Mutating a minibinder against an immunity MXAN-0049 domain protein

The target was this sequence from an immunity MXAN-0049 protein domain-containing protein: MYYQLSEFYKRDIYLQYAEENSIQYNAFEKGERIEIKSEIFYKVDKIDDYLNNYDVLPTFGTPLVSSKFVKLFKEYEEDVQFLRVNIKDMDGNTNRNFYIPNILKIVPCLDEEKSVVETKKYGSAIIKVIKQLYIVPNSIQNSLMVRMKEKTSYIIVTEQFKKLCESANLKGINLIEEGASIYTNI

The starting binder was a 69-residue minibinder: QPFFLTREQILAVAQELYNEVQKNAGDPEKRAAALKRLLDFIVDMRALHLRKKFGITDEEWEEYKKSVQ

The binder's N-terminal loop lay along target Ile126 to Ile130 and Lys151. Helix 1 covered target Tyr25 and Phe60, helix 2 met Tyr122 and nearby lysines, helix 3 faced Asp12 to Tyr14, and helix 4 reached Tyr183 and Ile186. All structures and outcomes here were computed, and none was tested experimentally. Each mutant was built on and compared with the reference, the best design up to that point.

I10V/L17E/D40G had lower predicted affinity. Val10 still touched target Phe60, but Gly40 nearly lost target Tyr122, and Glu17 put a charge against that ring while bonding to the backbone of target Gly123. Poorer cover for the tyrosine may have contributed, as may glycine's tendency to loosen a helix.

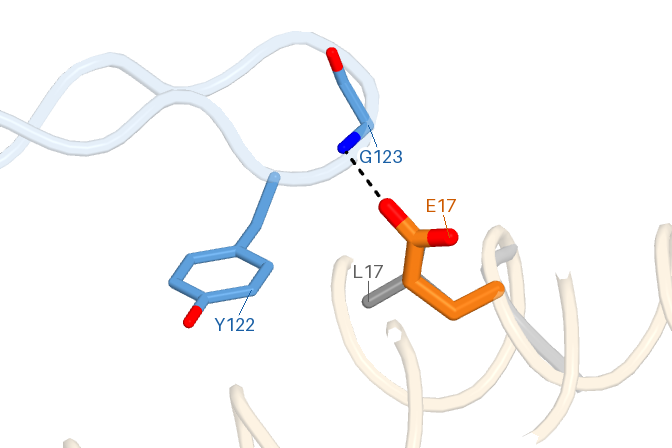
L17E near target Tyr122 and Gly123, with the old side chain gray, the new one orange and target residues blue. Throughout, dashed lines are the polar contacts of just the one model drawn; only those that persist from model to model count as bonds in the text.

L5M/L48K left predicted affinity about the same. Met5 lay against target Ile127 as leucine had, and Lys48 in helix 3 kept target Ile186. Lysine's long carbon chain could plausibly supply that nonpolar contact.

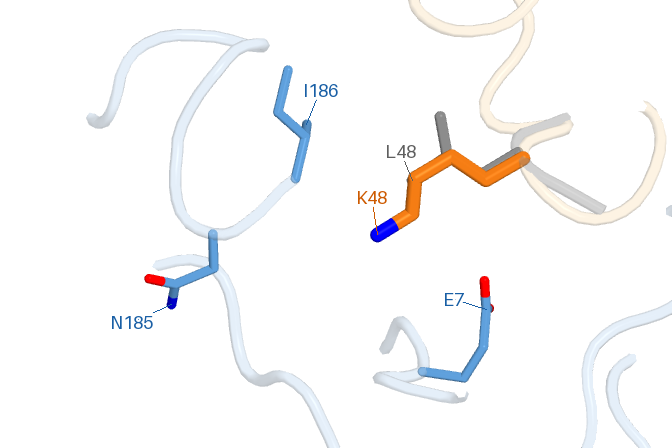
L48K with target Glu7, Asn185 and Ile186.

P2S/F4M/L11E also made little predicted difference. Ser2 kept the backbone hydrogen bond to target Lys128, Met4 touched target Thr152 as well as Lys151, and Glu11 stayed against target Phe60. Each replacement preserved its predecessor's contact despite different chemistry.

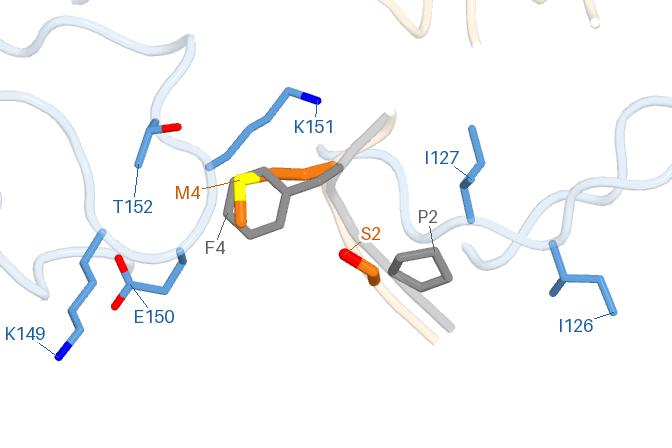
F4M and P2S with target Ile126, Ile127, Lys151 and Thr152.

P2W/M45I/V68Y was a poorer predicted binder. Trp2 rested against target Lys128 without the backbone bond, and its binder neighbors Gln1 and Phe3 lost contacts, suggesting that the loop had been displaced. In helix 2, branched Ile45 hardly reached target Ile127, which methionine had touched. Tyr68 retained target Tyr183.

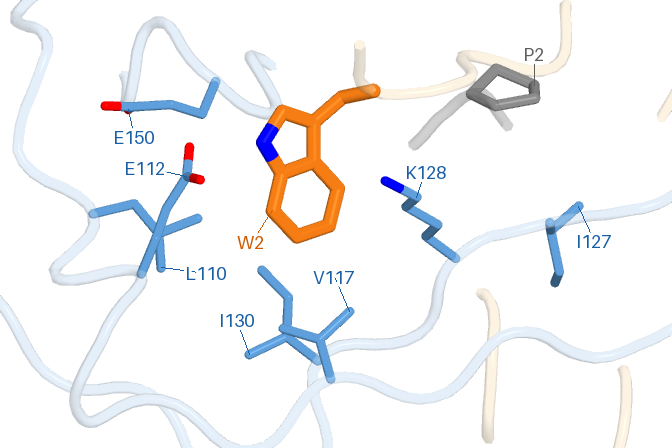
P2W with target Leu110, Val117, Lys128 and Ile130.

P2M/R46P was predicted to bind more weakly. Met2 only grazed target Lys128. Binder Arg46, in the loop after helix 2, had lain against target Tyr154 and Ile182 and bonded to the latter's backbone. Proline, short and unable to donate a hydrogen bond, kept almost none of this. Either loss could have mattered.

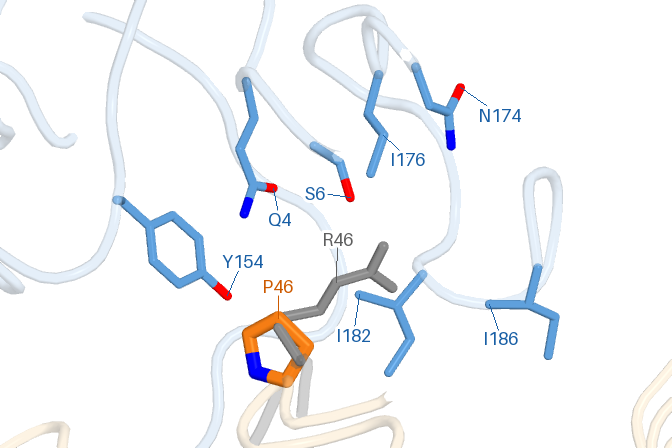
R46P with target Tyr154, Ile176 and Ile182.

With R37M/R46K/K65G, predicted affinity was essentially unchanged. Lys46 held target Tyr154 but gave up Ile182, Met37 gained contact with target Tyr122, and Gly65 largely let go of target Ile186. Binder Asp44 also lost its salt bridge to target Lys120. Arginine was therefore not essential at 46, although gains and losses may have canceled.

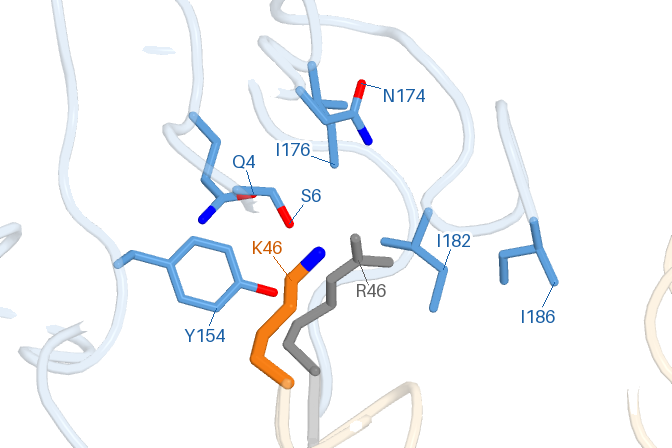
R46K with target Tyr154, Ile176 and Ile182.

Predicted affinity decreased with F4M/L5F/V43L. Met4 again added target Thr152, Phe5 reached target Ala125 besides Ile127, and Leu43 added target Ile186 to Ile182 and Tyr183, while binder Leu48 lost Ile186. These mostly expanded contacts did not explain the decrease. Since F4M had been tolerated earlier, the larger residues at 5 and 43 were the likelier suspects.

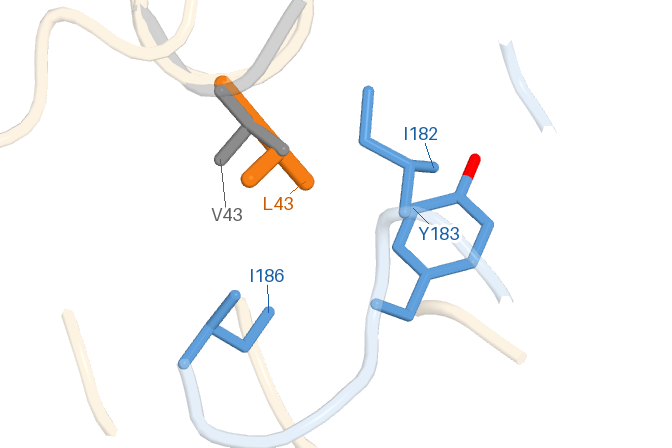
V43L with target Ile182, Tyr183 and Ile186.

L5Y/K52E was a comparable predicted binder to the reference. Tyr5 kept target Ile127 and bonded to the backbone of target Lys128, whose bond to binder Pro2 disappeared. Position 5 could thus accommodate a ring. Glu52 lost target Ile13 and brought a like charge near target Asp12, without an evident net penalty.

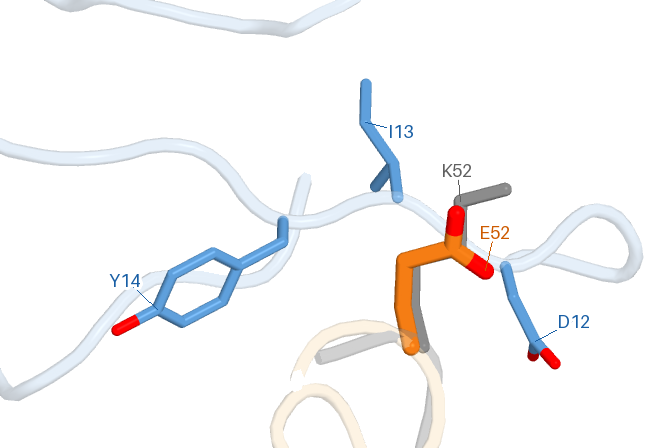
K52E with target Asp12, Ile13 and Tyr14.

For P2D/R7P/Y64F, predicted affinity was lower. Pro7 in helix 1 still touched target Tyr25 and Phe60 but could not make arginine's hydrogen bond to the Phe60 backbone. Asp2 lost the backbone bond to target Lys128, which passed to binder Phe3 as the loop rearranged. Position 64 was marginal to the interface before and after, so the cause probably lay nearer the N-terminus.

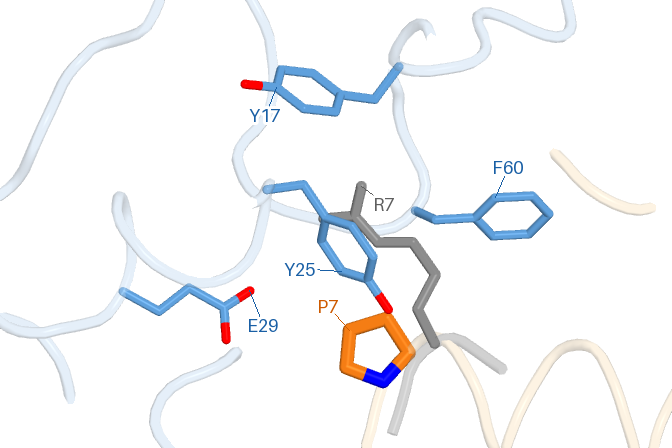
R7P with target Tyr25, Glu29 and Phe60.

R7M/E16Y/L48F was predicted to bind about as tightly as the reference. Met7 stayed against target Tyr25 and Phe60, trading the Phe60 hydrogen bond for one from its own backbone to Tyr25. Tyr16 settled against target Gly123, which glutamate had only brushed, and Phe48 kept target Ile186. A positive charge at 7 appeared dispensable.

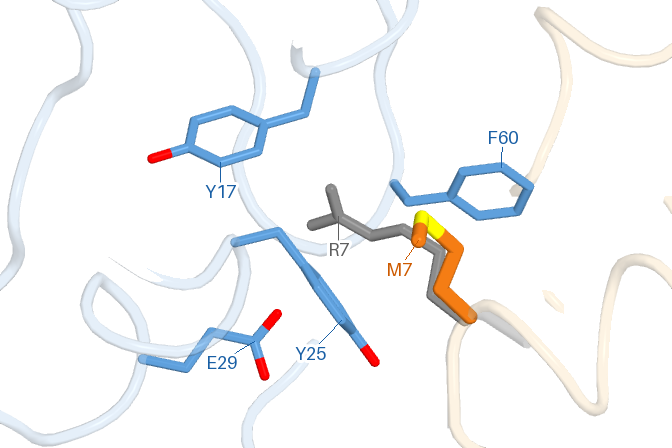
R7M with target Tyr25, Glu29 and Phe60.

F4L/F41M did not appreciably move predicted affinity. Leu4 kept target Lys151, and Met41 in helix 2 kept target Tyr122. In this arrangement, nonpolar side chains seemed to suffice without aromatic rings.

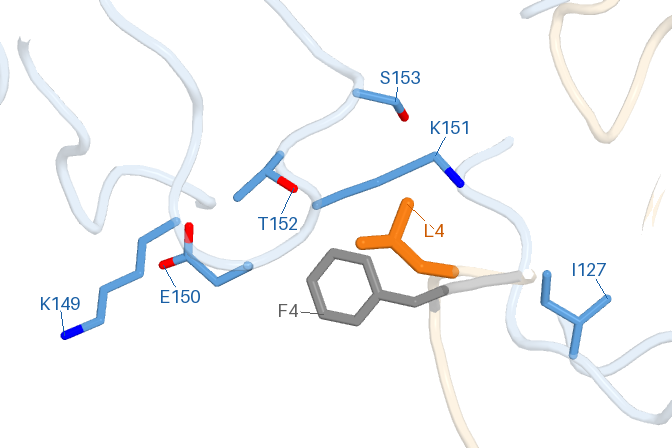
F4L with target Ile127, Lys151 and Thr152.

M45Q/H49P increased predicted affinity and became the reference. Gln45 exchanged methionine's contact with target Ile127 for a hydrogen bond to target Lys151, a natural partner for an amide oxygen. His49 had touched target Tyr14, Pro58, Thr59 and Phe60, whereas Pro49 kept only Thr59, though proline often suits a helix's first turn. The N-terminal loop also slid, with binder Pro2 meeting target Thr119 and Ile126, and Phe3 taking over the Lys128 backbone bond. Neither mutation was tested alone.

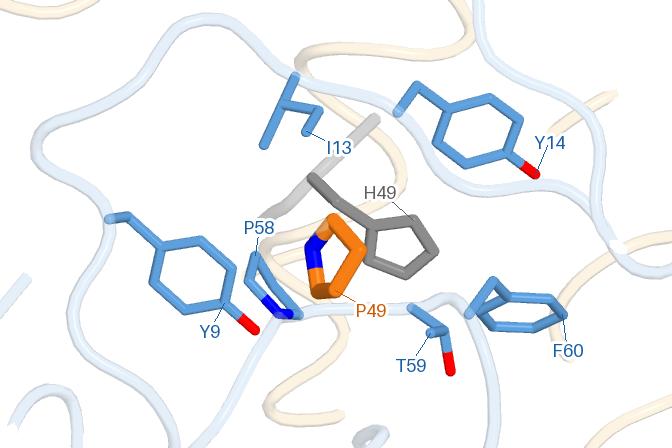
H49P with target Tyr14, Pro58, Thr59 and Phe60.

R7Y/D44G/V68T, built on this new reference, was predicted to bind more weakly. Binder Asp44 had formed salt bridges with target Lys120 and Lys131 and a hydrogen bond with Tyr122, and glycine erased them all. Tyr7 gained target Gly61 and Ser153 but lost Tyr25 and the salt bridge that arginine made with target Glu29 in this reference. Thr68 kept target Tyr183. Losing the aspartate's network was the most plausible cause, though it was not isolated.

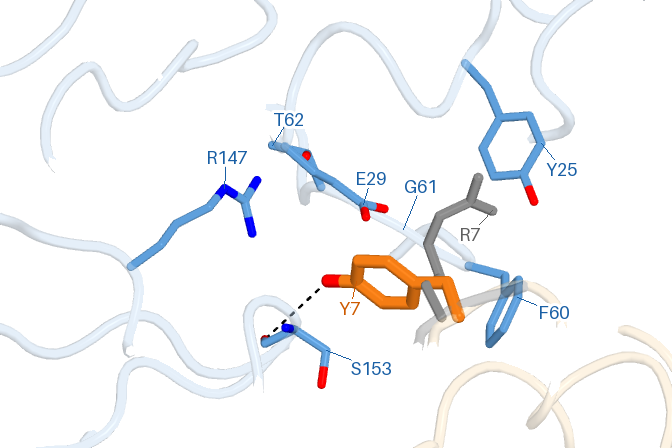
R7Y with target Glu29, Phe60, Gly61 and Ser153.

F41L/P49F/V68I gave similar predicted affinity to the reference. Phe49 recovered the contacts histidine had made and added a backbone bond to target Glu7. Leu41 lost target Ile127 but bonded through its backbone to target Tyr122, and Ile68 retained Tyr183. The lack of a drop suggested that proline at 49 was not required, pointing tentatively to Gln45 for the earlier gain.

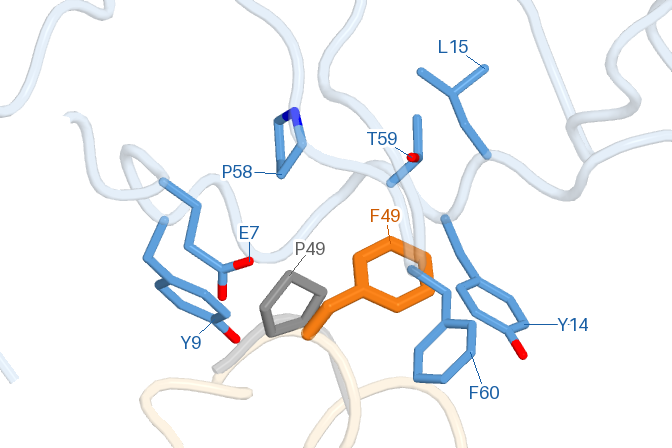
P49F with target Glu7, Tyr14, Pro58, Thr59 and Phe60.

F3E/T6N/R7N was a better predicted binder and replaced the reference. Glu3 kept the backbone bond to target Lys128, which needed no ring. Asn6 just brushed target Thr152, where threonine had made no steady contact. Asn7 replaced arginine's salt bridge to target Glu29 with a hydrogen bond, kept Phe60, and exchanged Tyr25 for Ser153. A compact amide may have fitted this spot better, but the three mutations could not be separated.

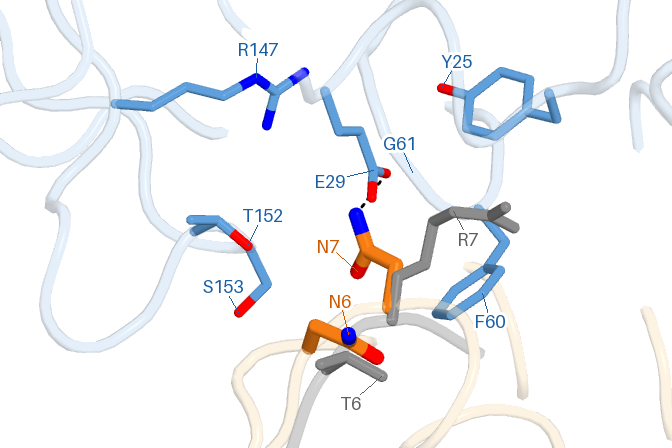
R7N and T6N with target Glu29, Phe60, Thr152 and Ser153.

The best design overall carried F3E/T6N/R7N/M45Q/H49P and had much higher predicted affinity than the start, with a confidently modelled interface: QPEFLNNEQILAVAQELYNEVQKNAGDPEKRAAALKRLLDFIVDQRALPLRKKFGITDEEWEEYKKSVQ

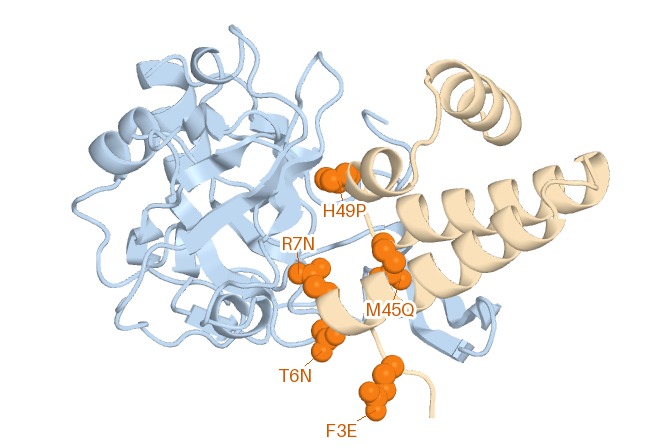
The whole final complex, with the target pale blue, the binder pale orange and side chains that differ from the start as orange spheres.

The predictions favored an N-terminal loop bonded backbone to backbone with target Lys128, with a nonpolar residue on the patch formed by target Leu110, Val117 and Ile130. Binder Phe3 covered that patch at the start and Phe4 at the end, so the earlier tolerance at position 4 may not carry over. They also favored a carboxylate at binder 44 for target Lys120, Lys131 and Tyr122, and amides at 45 and 7 for target Lys151 and Glu29. A long basic side chain suited binder 46 beside target Tyr154, and nonpolar residues at 17 and 41 covered target Tyr122. Binder positions 5, 48 and 49 accepted varied side chains.

The predictions argued for caution with glycine at binder 40 or 44, proline at 7 or 46, tyrosine at 7, a charge at 17 and extra bulk at 43. The same went for tryptophan, methionine or aspartate at 2, where serine was tolerated. Each appeared only alongside other mutations, so none was individually shown to lower predicted affinity.